Target, a DUF2173 domain-containing protein from Halothiobacillus: MIKQLKNIEGVLAVVVFSEGLNPEPMAVHGDMPIEEAKRLSRFANDYMRMLQGMVDQFAHFAPSTRWNPVDGWAVHGPMFSAYGWGNLACVVDNRKVNHNFIQEVRDAFVNM

Starting design, a 79-residue minibinder: SYSYYIEVLNFRRDNKVSDEEFEEVLEAAKIIAELNGADIEYEELEDGSSLIIIYFDYELVIYRDKNGNLKLYIFVYDN

Computed backbone of the complex, before any changes:
């Protein structure tokens, strides 16, 4: 799976982090300093918690809709984006992504 | 404009909702907005898609595309 993500055009780095309350980088593939990988792991954890909280609130008031647990997330900045699923995240250069990028990421995560 | 935005990704199944299910989502959004004292906006677009926007300190957007799939975004407008 990491090789599949690394081979997608525009992906700068892939980070594998530990599970739990205080995730830590376990592996970094690509050009990313360890201190940035530490920030990404905490960022991914905080966003997962925030998104799950919102989904839970809507599931309470709209129970007929299937509000699945958050599968993955993306954070989109002006220059870079981060994509995450489970204990993996990748950082991408927005200028280098192509029209197939989202499908390629989906394919990589679905094959987990 | 926004500084960044967050997207929920559903990789393993579509999140298609019927019109009836979406009406329930809209009612839920109204309740959540009221509980938080937030303004809410609903808009139906020409292509048949719909937007629900709740105005917290950030914008929570629920988008139903023309095929009925729900998507959730958070737009952040600070700094």
């Amino acid at each position: 799976m990491i090789k599949q993500l690394k081979n997608i055009e525009g992906v700068l780095a892939v980070v594998v982090f530990s599970e739990g309350l205080n995730p830590e980088p376990m592996a970094v593939h690509g050009d990313m300093p360890i201190e940035e990988a530490k920030r990404l792991s905490r960022f991914a954890n905080d966003y997962m918690r925030m998104l799950q909280g919102m989904v839970d609130q809507f599931a309470h008031f709209a129970p007929s809709t299937r509000w699945n647990p958050v599968d993955g997330w993306a954070v989109h900045g002006p220059m870079f984006s981060a994509y995450g699923w489970g204990n993996l995240a990748c950082v991408v250069d927005n200028r280098k992504v192509n029209h197939n990028f989202i499908q390629e990421v989906r394919d990589a995560f679905v094959n987990m | 404009s926004y500084s960044y935005y967050i997207e929920v990704l559903n990789f393993r199944r579509d999140n298609k909702v019927s019109d009836e299910e979406f009406e329930e989502v809209l009612e839920a959004a109204k309740i959540i907005a009221e509980l938080n004292g937030a303004d809410i906006e609903y808009e139906e677009l020409e292509d048949g898609s719909s937007l629900i926007i709740i105005y917290f300190d950030y914008e929570l957007v629920i988008y139903r595309d023309k095929n009925g799939n729900l998507k959730l975004y958070i737009f952040v407008y600070d700094n």

The binder's first strand pairs with the target strand running from G72 to H76. Its first helix and later strands meet a largely hydrophobic target surface that includes L51, M54, F58, F61 and W67, while the loop after its first strand reaches toward target W85, V105, R106 and F109.

Nothing here was tested in a lab: all structures and effects on binding are a model's predictions. Each candidate carries binder mutations and is compared with the baseline, the best design so far.

## Candidate 1

How do L9→F and E21→Q affect the binder? L9 rests against target G72, W73 and Y83, while E21 only grazes target S64 and T65.

The candidate probably underperforms the baseline. F9 adds contact with target A74 and a backbone bond to D71, but binder E24 loses its bond to the target S64 backbone. The larger ring may shift the fit, though neither mutation is isolated here.

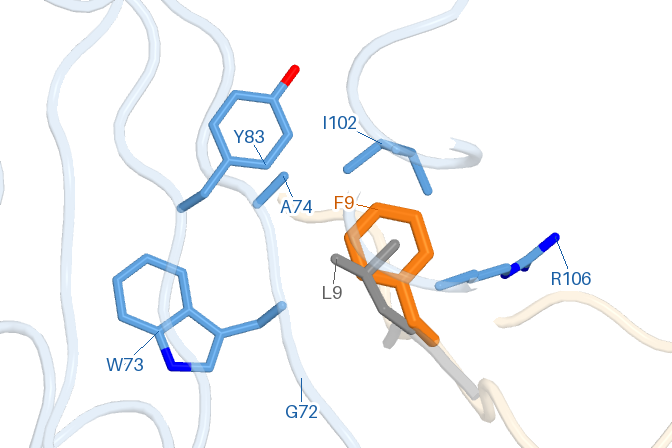
L9→F near target G72, W73 and Y83, with the old side chain gray, the new one orange and target residues blue. The close-ups each come from a single predicted structure, whose polar contacts are dashed; some don't hold up in repeat predictions, and the text doesn't count them.

## Candidate 2

Do F11→M and A29→Q leave binding intact? F11 sits among target W85, V105, R106 and F109, and A29 lies against target F58.

No, predicted binding is severely impaired. The model finds no reliable placement for the binder, so there are no new contacts to interpret. A long polar glutamine could be awkward against F58, but this pair cannot assign blame.

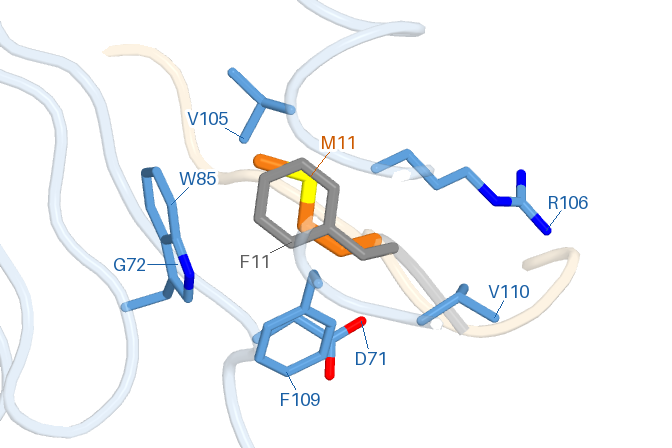
F11→M near target W85, V105, R106 and F109.

## Candidate 3

Do L9→Y and E21→K make a better binder? The leucine touches target G72, W73 and Y83, and the glutamate skims S64 and T65.

No, it is predicted to be poorer. Y9 reaches target A74 and I102, and K21 meets S64, but binder Y4 loses its hold on target Y47. Extra contact in one place may come at a cost elsewhere along the strand.

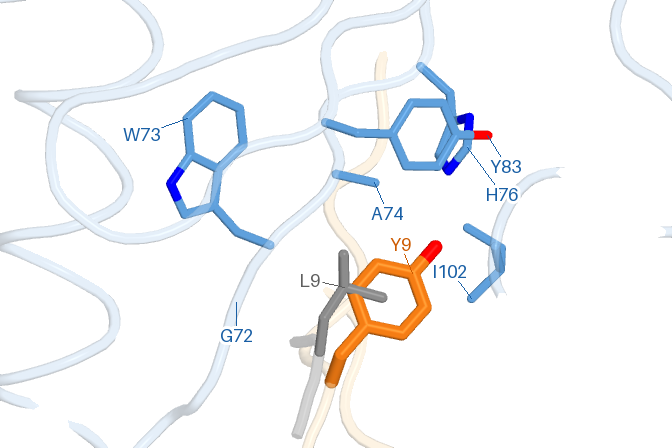
L9→Y near target W73, A74, Y83 and I102.

## Candidate 4

Is L9→T with Y58→Q an upgrade or a downgrade? L9 covers target G72, W73 and Y83, and binder Y58 leans on target M54.

A predicted downgrade. T9 hydrogen-bonds to the target backbone at G72 and W73 but gives up leucine's packing, while Q58 leaves M54 and merely brushes M50. The new polar bonds probably fail to repay the lost hydrophobic contact.

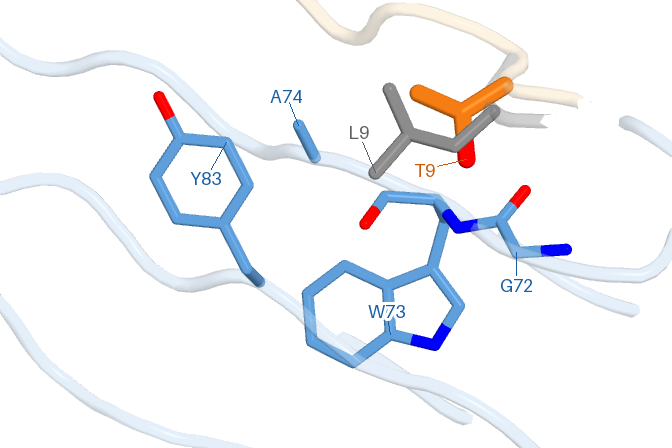
L9→T near target G72, W73, A74 and Y83.

## Candidate 5

Is E21→Q alone a gain, a loss or neutral? The glutamate makes only glancing contact with target S64 and T65.

Neutral, by prediction, so the baseline stays. Q21 touches target S64 and bonds to its backbone, with no evident benefit. This points to L9→F as the likelier cause of candidate 1's decline.

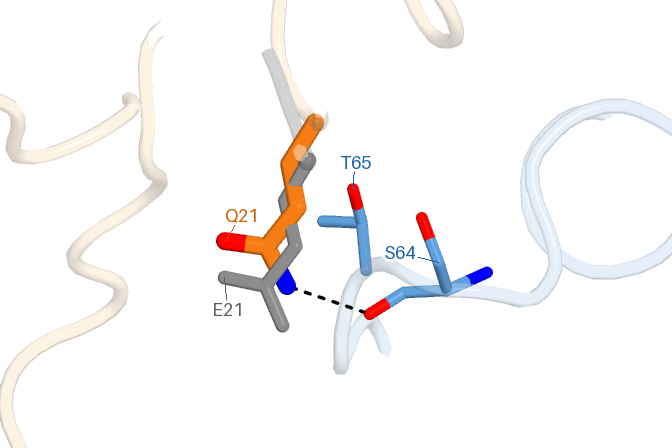
E21→Q near target S64 and T65.

## Candidate 6

How does Y58→R compare with the baseline? This binder loop tyrosine rests on target M54.

It probably matches the baseline and is not kept. R58 lies against target Y47 and hydrogen-bonds to it, while binder Y4 stops packing there. The exchange appears to balance, suggesting that tyrosine's contact with M54 is replaceable.

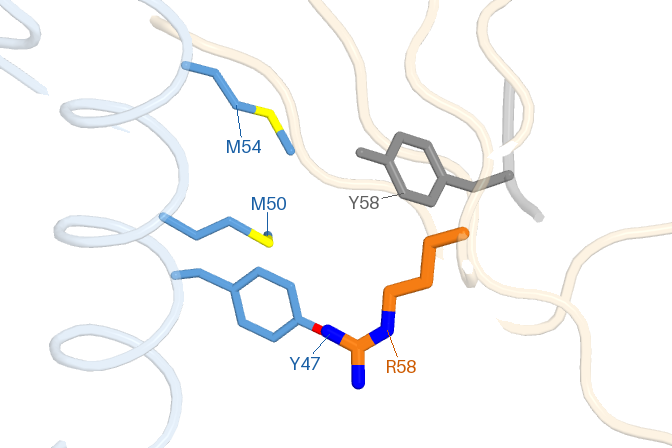
Y58→R near target Y47, M50 and M54.

## Candidate 7

Does R13→Q leave binding intact? R13 touches target N68 and hydrogen-bonds to it.

Yes, predicted binding is essentially untouched, and the baseline stands. Q13 settles against target R66 instead. Neither the positive charge nor the bond to N68 seems essential.

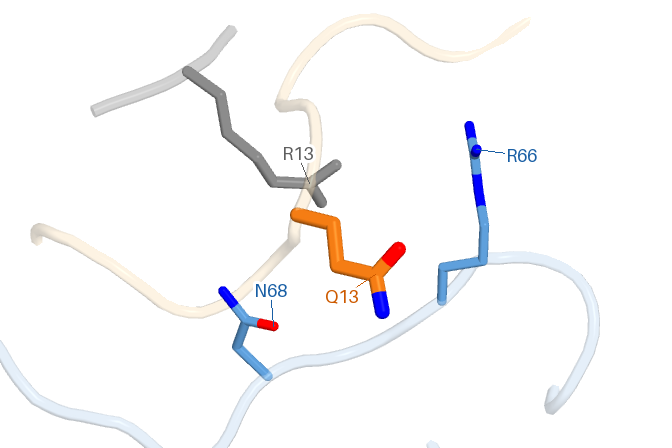
R13→Q near target R66 and N68, with the old binder laid onto the new pose.

## Candidate 8

Is the binder better with L9→W and E24→K? L9 contacts target G72, W73 and Y83. E24 lies against target A62 and S64, bonding to both the side chain and backbone of S64.

No, the model expects a poorer binder. W9 stretches to target V105 and F109 but leaves W73. Lysine cannot accept hydrogen bonds as glutamate does, and K24 retains only a faint contact with target A62. Either change could be responsible.

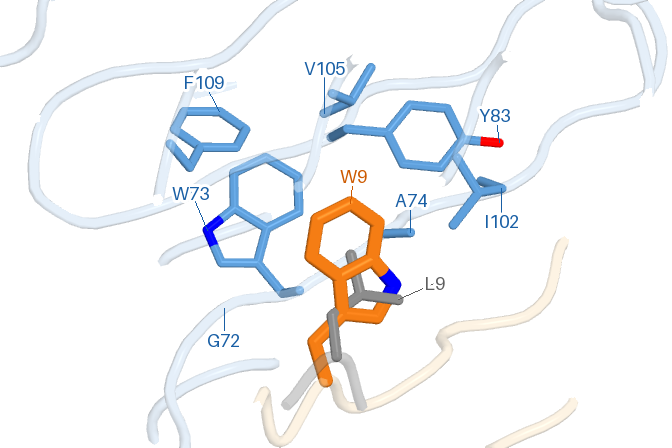
L9→W near target Y83, V105 and F109.

## Candidate 9

Is I62→V an upgrade or a downgrade? I62, on the binder's fifth strand, presses against target F58.

A predicted upgrade, and the new baseline. V62 keeps the F58 contact. Elsewhere, binder L9 gains a backbone bond to target D71 and binder Y4 reaches target V75. Valine is one carbon smaller and still hydrophobic, which may let the binder seat more comfortably.

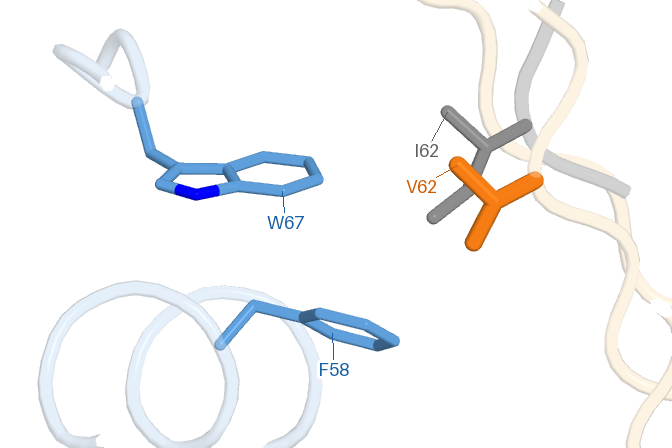
I62→V near target F58 and W67.

## Candidate 10

Do N10→V and A28→I amount to a gain, a loss or neither? N10 hydrogen-bonds to the target P69 backbone, and A28 sits against target F61 and A62.

A predicted loss. V10 cannot make that side-chain bond and meets target W67 instead. I28 adds target F58, but binder I31 and I32 lose F61. The missing bond or crowding along the helix could explain the result.

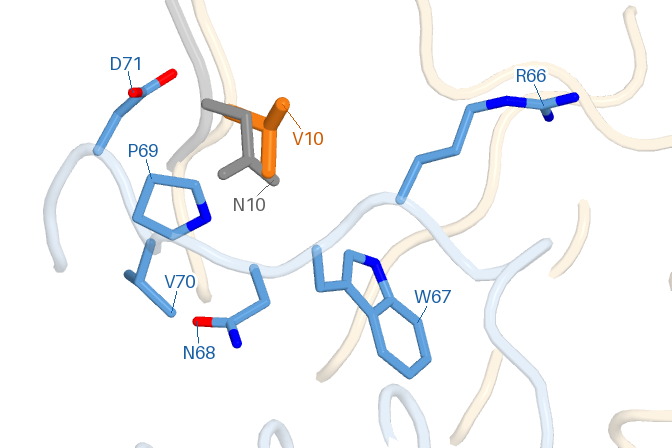
N10→V near target W67, N68 and P69.

## Candidate 11

What does F11→M do on its own? F11 touches target D71, W85, V105, R106 and F109.

It probably matches the baseline, which stays. M11 keeps W85, R106 and the backbone bond to D71, so an aromatic ring seems unnecessary. That makes A29→Q the main suspect in candidate 2, although the baseline has since changed.

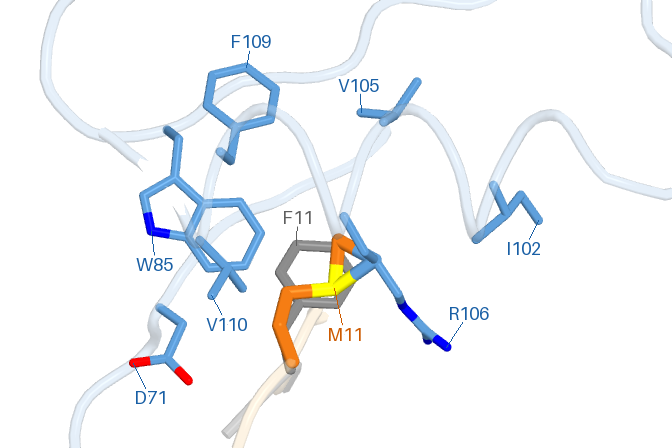
F11→M near target D71, W85, R106 and F109.

## Candidate 12

Do S3→Y and F56→Y leave binding intact? S3 just brushes target G77 and P78, and F56 has no lasting contact with the target.

Yes, the prediction hardly moves, and neither is kept. Y3 remains marginal and Y56 stays clear of the target, probably leaving both with little to contribute.

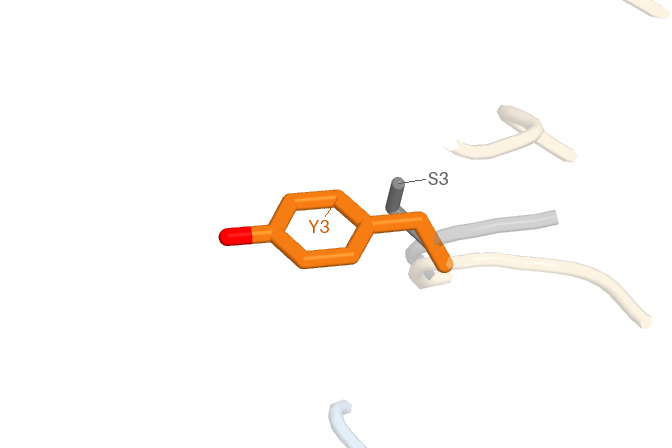
S3→Y, with no target residue close enough to be drawn.

## Candidate 13

Do E7→D and R12→I give a better binder? E7 pairs with the target A74 backbone and hydrogen-bonds to H76, while R12 forms a salt bridge with target D71.

No, it is expected to bind more poorly. The shorter D7 keeps the pairing but misses H76. I12 loses the salt bridge and touches target T65, and binder residues 9 and 11 lose their backbone bonds to D71. These polar links probably matter, though their shares cannot be separated.

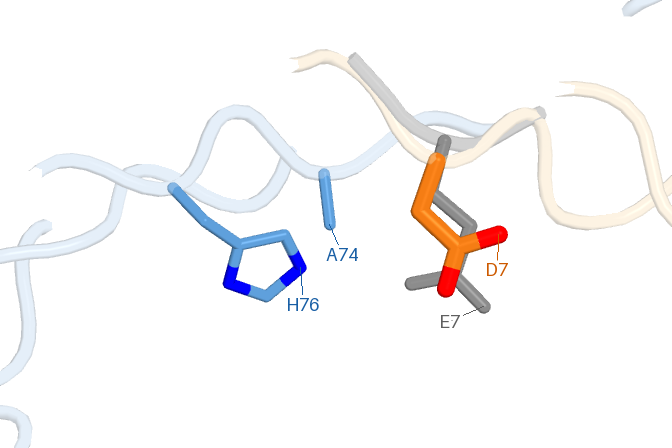
E7→D near target A74 and H76.

## Candidate 14

Is F11→L with Y63→K an upgrade or a downgrade? F11 occupies the target pocket around W85, V105, R106 and F109, whereas Y63 makes no consistent target contact.

An upgrade in the model, and both are carried forward. L11 moves out of the pocket to touch target W67 and form a backbone bond with N68, and binder E7 gains packing against target A74 and H76. K63 stays away from the target. The rearranged loop may help, but neither mutation can take sole credit.

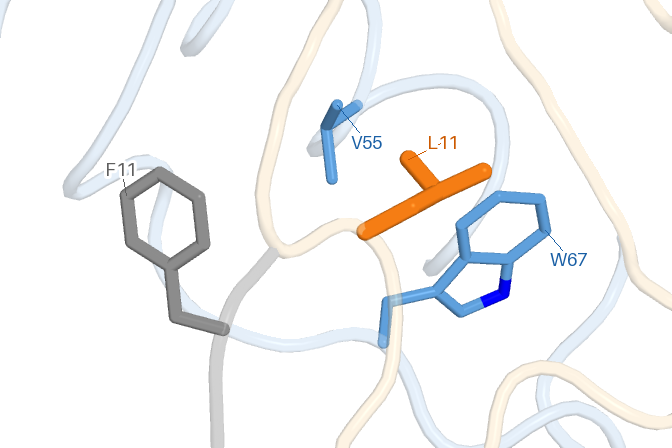
F11→L near target V55 and W67, with the old binder laid onto the new pose.

## Candidate 15

Are L9→I and E21→Y a gain, a loss or neutral? L9 now touches target G72, W73 and A74, with a backbone bond to R106. E21 still skims target S64 and T65.

A large predicted loss. I9 adds target Y83 but drops the R106 bond, and Y21 bonds to target W67. Binder N10 loses its bonds to target N68, P69 and D71. Isoleucine's branch near the backbone may disturb the adjoining loop, or the tyrosine may be at fault.

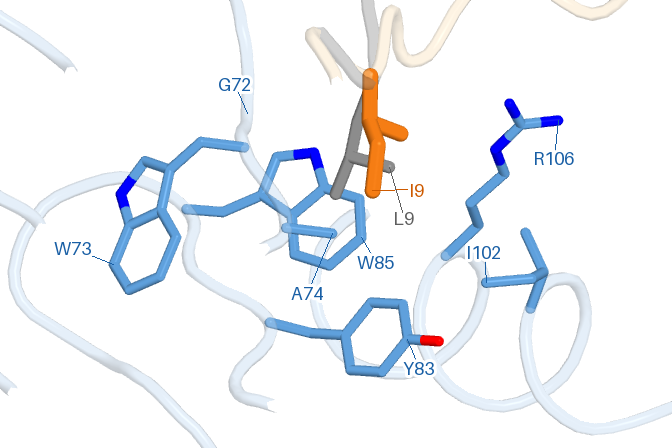
L9→I near target G72, W73, A74 and Y83.

## Candidate 16

How do Y4→H and N15→I affect the binder? Y4 lies against target F43 and Y47 and hydrogen-bonds to Y47, while N15 has no stable target contact.

This candidate probably outperforms the baseline and replaces it. H4 preserves the Y47 bond and touches target V75, and I15 adds hydrophobic contact with target W67. Binder L11 returns to the W85 pocket. Covering W67 plausibly helps, but the mutations are only tested together.

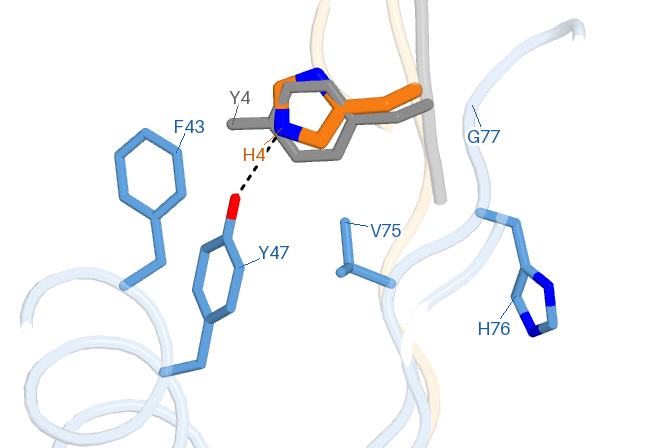
Y4→H near target F43, Y47 and V75.

## Candidate 17

Does V8→A leave binding intact? V8 rests on target L51.

Yes, computed binding is about the same, and valine stays. A8 still touches target L51 and also meets V70, suggesting that a small nonpolar side chain is enough here.

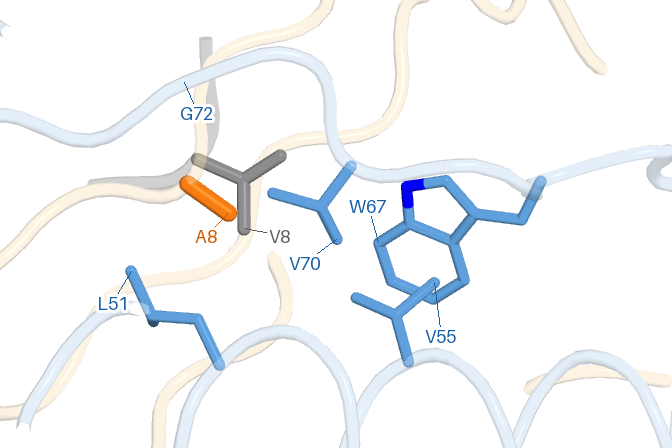
V8→A near target L51 and V70.

## Candidate 18

Is the version with L9→M and A29→R a better binder? L9 contacts target G72, W73, A74 and Y83, and A29 faces target F58.

No, it is predicted to be far poorer. M9 loses A74. R29 still touches F58, but binder H4 loses its bond to target Y47, and binder I31 leaves target F61. As with glutamine earlier, a long polar side chain at 29 may fit badly, though L9→M could contribute.

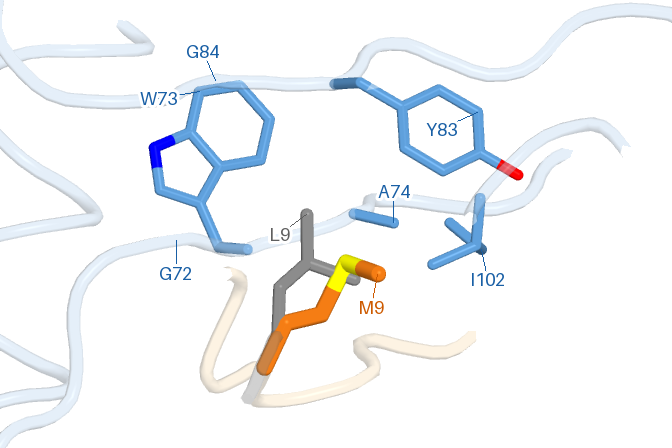
L9→M near target G72, W73, A74 and Y83.

## What does this target want?

The best design is candidate 16, which carries Y4→H, F11→L, N15→I, I62→V and Y63→K and is predicted to bind far better than the start.

Final design: SYSHYIEVLNLRRDIKVSDEEFEEVLEAAKIIAELNGADIEYEELEDGSSLIIIYFDYELVVKRDKNGNLKLYIFVYDN

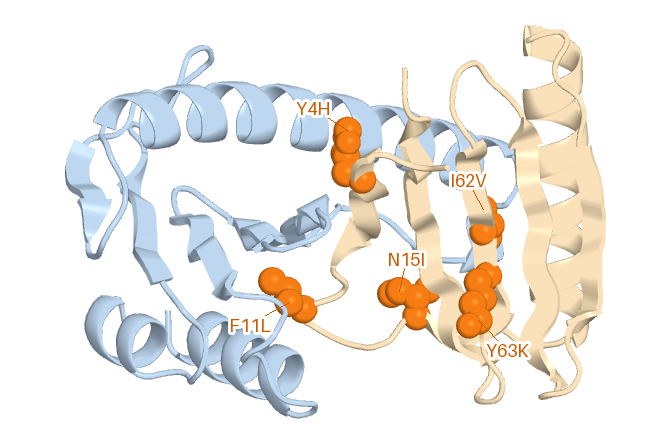
The final complex, with the target pale blue, the binder pale orange and side chains that differ from the start as orange spheres.

The predictions favor a binder strand paired with target G72, A74 and H76 through binder positions 9, 7 and 5. Leucine is the safest choice at 9: larger, smaller and differently shaped replacements all fare worse, though always alongside another mutation. Position 11 accepts phenylalanine, methionine or leucine near target W85, and position 8 needs only a small nonpolar residue.

On the hydrophobic face, the model favors valine over isoleucine at binder 62, the only improvement traced to a single mutation. The best design keeps alanines at 28 and 29 against target F61 and F58, supported by binder I31, I32, L35 and L60, and sets binder I15 against target W67.

Polar links worth keeping join binder H4 to target Y47, E7 to H76, R12 to D71 and E24 to S64. The predictions argue against breaking these, adding bulk at binder 28 and especially placing long polar side chains at 29, although that evidence comes from paired mutations.